Student: How does a small binder hold a site that mixes aromatic and aliphatic side chains with charges of both signs? The target is an archaeal tRNA-guanine(15) transglycosylase-like domain-containing protein.

Target sequence: MVNIKTKHGTIKTPALIPVVAASYGIWDKWIAQEYPAPWDLSQGVILSLYHILQYSYKERIEEEGIHSVLHTDRPVYIDSGGFQYMKKGIELDPIDVLRHEEKMGCDIGITFDYPILPDMEEKERKRRLENSIKSANLMLKEKKTDMQLYGAIHGSNPDEITGYLDQLKKGFSGYGIGSLVPRKNQIHHLVDIIHHVRQETDSPLHCFGITGFPALFALSYLGVDTFDSWTYVVAAAYKEFVHPATLVRVKNIKHQDSLPACDCSICEQFTHKDMIRADSESEIILALHNLNIFLREMAAIREAAGENNLGDYIRKRARKANKRVQTAFEVAERRKSQKRLSLT

Starting 94-residue minibinder: MSEIDKKVKEILEKNGVREDAKLSIKLLFKAKENGIIKDDLDEKIDILVEYVKSDKEKRKKLASRLLDKIYNNLKGDDEEVDEFKDQFFYYFFR

Tutor: It has to cover greasy surface without stranding polar groups away from water. All the structures and binding effects here are predictions from modelled interfaces, not measurements.

Student: The first step makes S64K, E83D, K85Q and R94Y in the binder. On the target, Ser64 has no steady partner, Glu83 grazes Lys184 and Asn185, Lys85 pairs with Glu240 near Lys251, and Arg94 meets Phe83, Gln84 and Asp228.

Tutor: The set is predicted to be strongly beneficial and becomes the best design so far. Tyr94 packs against target Val19, Ala21, His51, Phe83, Gln84 and Trp230, while Gln85 hydrogen-bonds to Glu240, Arg249 and Lys251. Asp83 pairs with target Arg324, and Lys64 brushes Ala278. A ring probably suits the largely nonpolar pocket, and an amide the mixed charges, but no substitution can take sole credit.

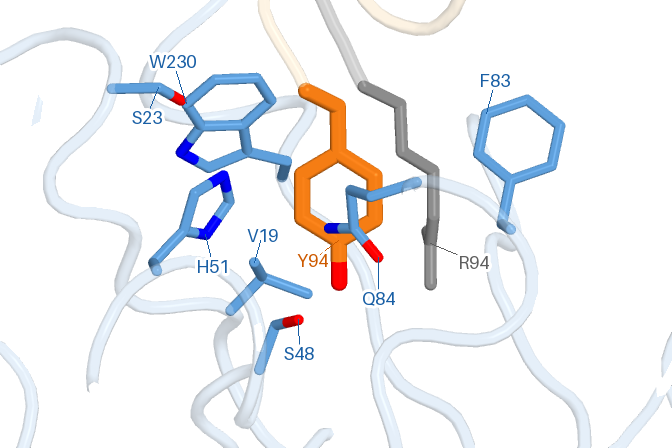
R94Y near target His51, Phe83 and Trp230, with the old side chain gray, the new one orange and target residues blue. Only one of the repeated predictions is pictured each time, with dashes for its possible hydrogen bonds; the text follows the consensus of the predictions, so the two can differ.

Student: What about R18N, E79A, D82S and D86E? Arg18 has no steady contact. Glu79 lies against target Arg324, Asp82 pairs with Arg249 and Lys251, and Asp86 with Arg249.

Tutor: They are computed to be highly unfavorable and are dropped. Ser82 loses its salt bridges, a likely cost. Glu86 keeps target Arg249 and reaches Thr231 and Val234, Ala79 still touches Arg324, and Asn18 stays unengaged.

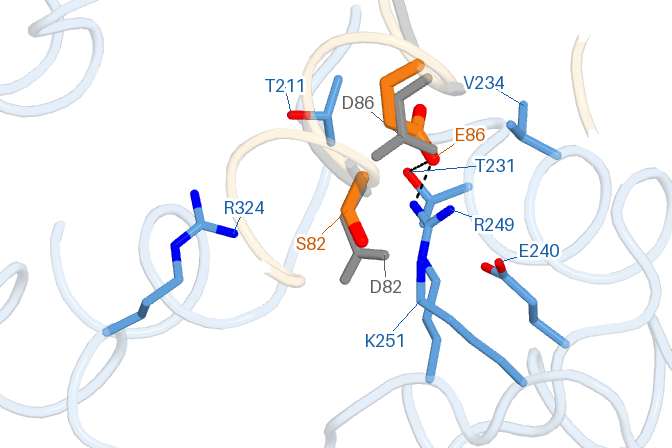
D86E and D82S with target Thr211, Thr231, Arg249 and Lys251.

Student: Next come Q85N and Q87R. Gln85 bonds to the target's charged cluster, and Gln87 rests on its Pro182.

Tutor: The pair is predicted to be strongly deleterious. Asn85 contacts target Tyr238 but loses the bonds to Glu240, Arg249 and Lys251, probably because it is a methylene too short. Arg87 only skims target Val181 and Pro182.

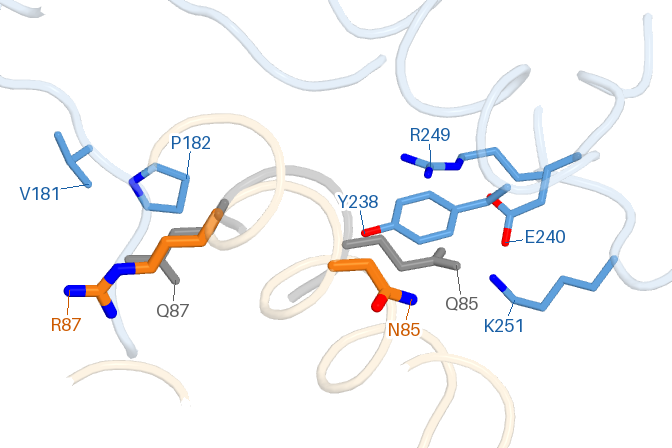
Q85N and Q87R with target Pro182, Tyr238, Glu240, Arg249 and Lys251.

Student: And Q85E, F88E, Y90S and F93L? Besides Gln85's bonds, Phe88 grazes target Tyr238, Tyr90 sits on Gly209, Thr211 and Trp230, and Phe93 on Tyr24 and Trp230.

Tutor: This is computed to be very unfavorable, and no reliable bound arrangement emerges, so there are no new contacts to read. Stripping rings from helix 5 while adding acids may remove too much packing.

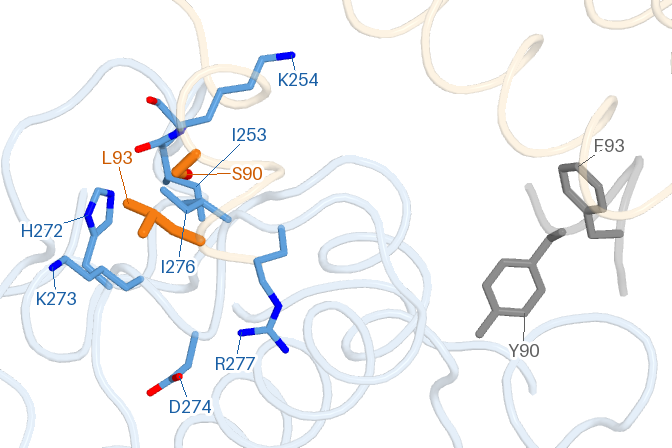
F93L and Y90S, with the variant overlaid on the earlier design's pose, and target Ile253, Lys254, His272 and Arg277.

Student: Consider D20N and Y71R. Asp20 pairs with target Lys88; Tyr71 packs on Tyr238 and Glu240 and bonds to Asn252's backbone.

Tutor: The result is predicted to be neutral, so neither is kept. Asn20 only brushes target Lys87 and Lys88, and Arg71 retains Tyr238. The lost polar links seem dispensable.

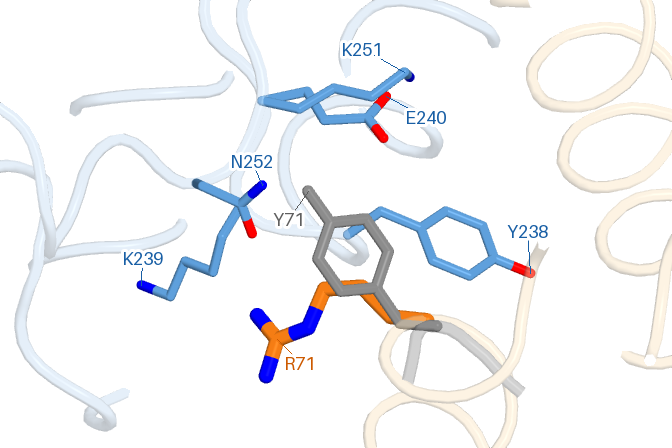
Y71R with target Tyr238, Glu240 and Asn252.

Student: What if the same tyrosine changes through Y71T, along with E79D, where Glu79 touches target Arg324?

Tutor: That is also predicted to be neutral and is left behind. Thr71 hardly reaches target Tyr238, and Asp79 stays on Arg324. Binder Leu67 and Phe89 gain packing, which may compensate.

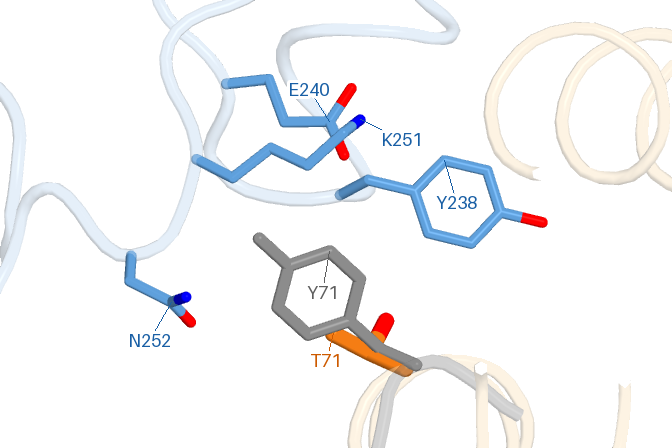
Y71T with target Tyr238, Glu240 and Asn252.

Student: Then Y71L with D86N? Tyr71 has those same contacts, and Asp86 lies on target Thr211 and pairs with Arg249.

Tutor: These are computed to be unfavorable. Leu71 keeps target Tyr238, while Asn86 hydrogen-bonds to Arg249 and Thr211's backbone. Since position 71 tolerates other replacements, losing the charge at 86 is the likelier cause, though it is not isolated.

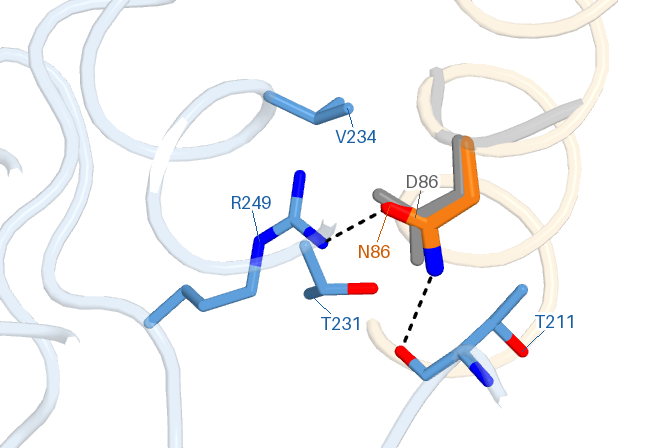
D86N with target Thr211, Thr231, Val234 and Arg249.

Student: How about A63I, Q85E, F88I and F89Y? Ala63 grazes target Tyr24 and Phe88 grazes Tyr238. Gln85 bridges the charged cluster, and Phe89 packs on target Tyr24, Trp230, Val234 and Ala237.

Tutor: The combination is predicted to be severely deleterious. Glu85 pairs with target Arg249 but sits near Glu240, where it may be repelled and cannot donate a hydrogen bond as glutamine does. Tyr89 loses target Tyr24, Ile63 has no steady partner, and Ile88 only grazes Tyr238.

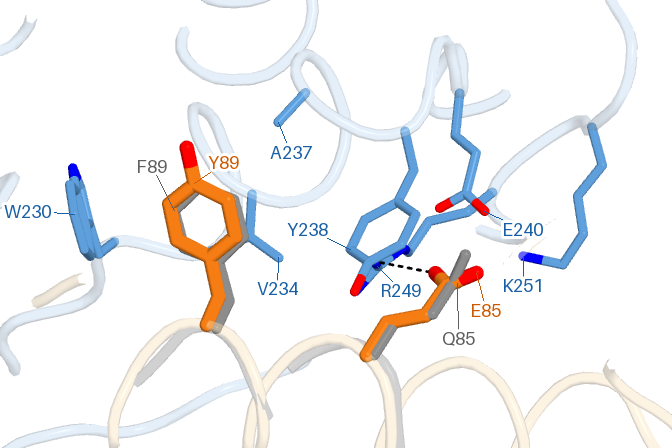
Q85E and F89Y with target Trp230, Val234, Glu240 and Arg249.

Student: Now R18G and K64D. Arg18, in a loop, has no lasting target contact, and Lys64 just brushes target Ala278.

Tutor: They are predicted to be beneficial, giving a new best design so far for the following steps. Gly18 makes no steady contact, and Asp64 lies near the like charge of target Glu283, so their own contacts don't explain the gain. It may be indirect: binder Lys60 now pairs with Glu283, Leu67 reaches target Ala237, and Phe89 reaches Val233.

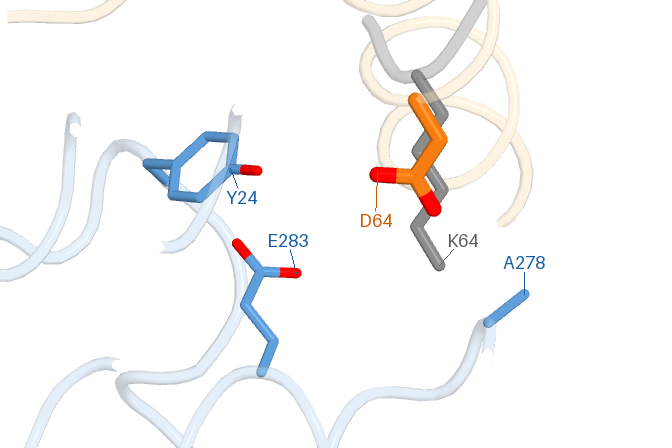
K64D with target Tyr24, Ala278 and Glu283.

Student: What do L23R and L67F do? Leu23 packs on target Lys87 and Leu117, and Leu67 on Ala237 and Tyr238.

Tutor: Together they are computed to be highly unfavorable. Arg23 pairs with target Asp119, but binder Lys30 loses that partner, so a salt bridge is merely exchanged. Phe67 keeps leucine's partners, yet its bulk may disturb binder Tyr71, which leaves target Glu240.

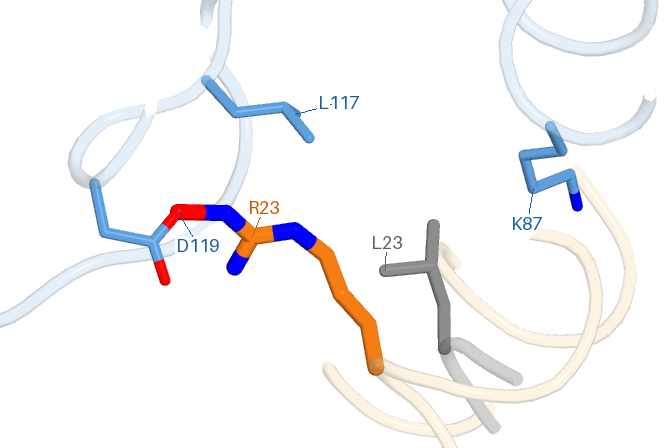
L23R with target Lys87, Leu117 and Asp119.

Student: And F89Q with F93A? Both phenylalanines pack on target Tyr24 and Trp230, and Phe89 also covers Val233, Val234 and Ala237.

Tutor: The effect is predicted to be neutral, and the phenylalanines stay. Gln89 packs on target Val234 and hydrogen-bonds to Tyr238, while Ala93 still touches Trp230. The new bond may offset some lost packing; apparently neither ring is essential.

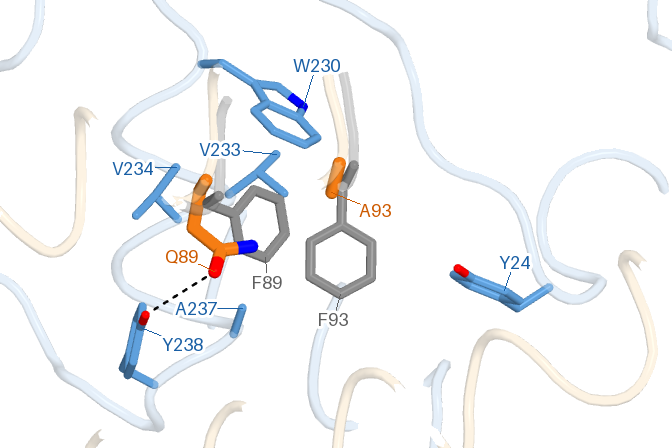
F89Q and F93A with target Tyr24, Trp230, Val234 and Tyr238.

Student: Take D83P and F89L. Asp83 pairs with target Arg324, and Phe89 covers that same nonpolar patch.

Tutor: This step is predicted to be strongly deleterious, with no dependable placement of the binder. Position 89 can do without its ring, so proline is the stronger suspect: lacking a backbone NH, it could distort helix 5.

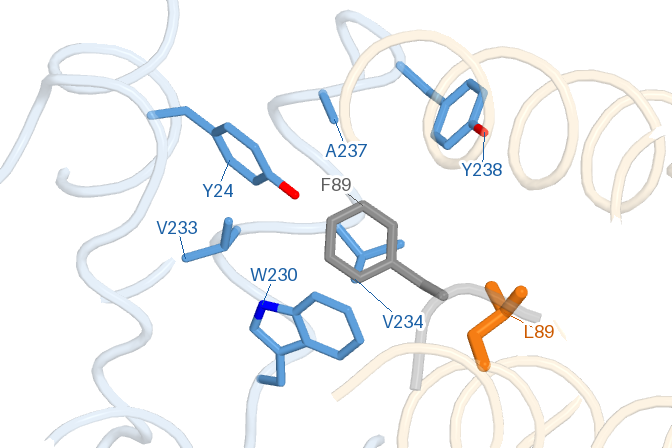
F89L with target Tyr24, Trp230, Val233 and Val234.

Student: What about D20W and L67M? Asp20 pairs with target Lys88, and Leu67 sits against Ala237 and Tyr238.

Tutor: They are computed to be very unfavorable. Trp20 packs on target Lys88 without a salt bridge, and Met67 keeps leucine's partners, while binder Tyr71 loses its bond to target Glu240. Asn20 also lacks that salt bridge in a neutral step, so tryptophan's bulk or methionine's fit seems more likely at fault.

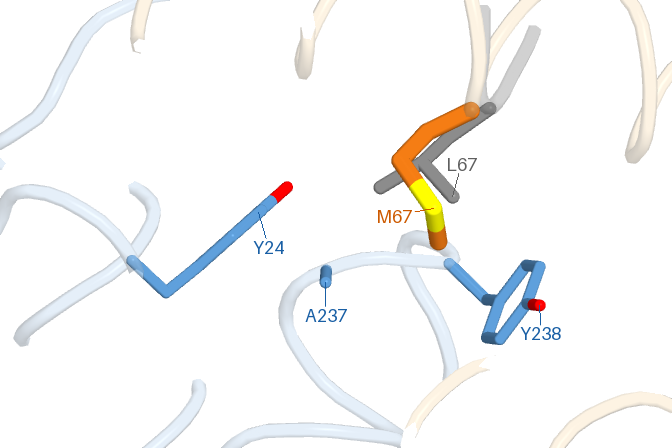
L67M with target Tyr24, Ala237 and Tyr238.

Student: And L67A with Q87A? Leu67 touches target Ala237 and Tyr238, and Gln87 touches Pro182.

Tutor: A strongly deleterious effect is predicted. Ala87 retains target Pro182, but Ala67 loses Ala237, and binder Tyr71 and Phe89 shed contacts with target Glu240 and Tyr24, respectively. Leucine's shape may support its neighbours, although it is never replaced alone.

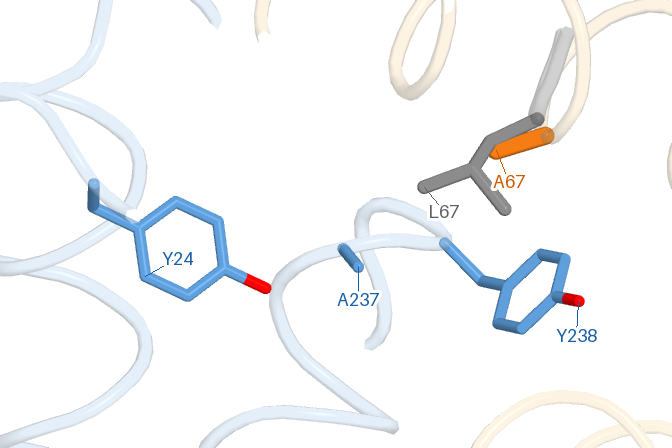
L67A with target Tyr24, Ala237 and Tyr238.

Student: Which design is best overall?

Tutor: The one carrying R18G, K64D, E83D, K85Q and R94Y. It is predicted to bind far better than the start, with a confidently modelled interface.

Final sequence: MSEIDKKVKEILEKNGVGEDAKLSIKLLFKAKENGIIKDDLDEKIDILVEYVKSDKEKRKKLADRLLDKIYNNLKGDDEEVDDFQDQFFYYFFY

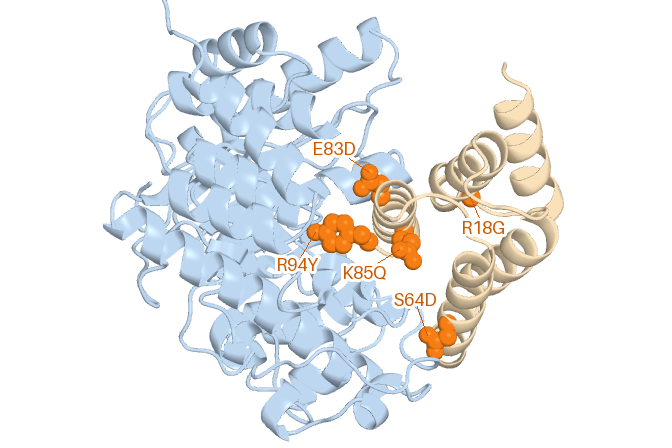
The final complex, with the target pale blue, the binder pale orange and side chains that differ from the start as orange spheres.

Student: So what does this target want from a binder?

Tutor: The predictions favor an intact helix 5 carrying most of the interface. Binder Tyr94 fills the pocket by target His51, Phe83 and Trp230, with Tyr90 also on Trp230. Glutamine at 85 has the reach and neutral amide to bridge target Glu240, Arg249 and Lys251, while aspartates at 82, 83 and 86 meet target Arg249, Lys251 and Arg324. Outside that helix, leucines are favored at 23 and 67, along with Gly18 and Asp64 as a pair. Position 71 is more forgiving, as are 89 and 93 when changed to glutamine and alanine together.

The predictions argue against shortening or charging Gln85, neutralizing Asp82 or Asp86, replacing Leu67, or putting proline into helix 5. Each of these lessons is an inference from substitutions made in combination.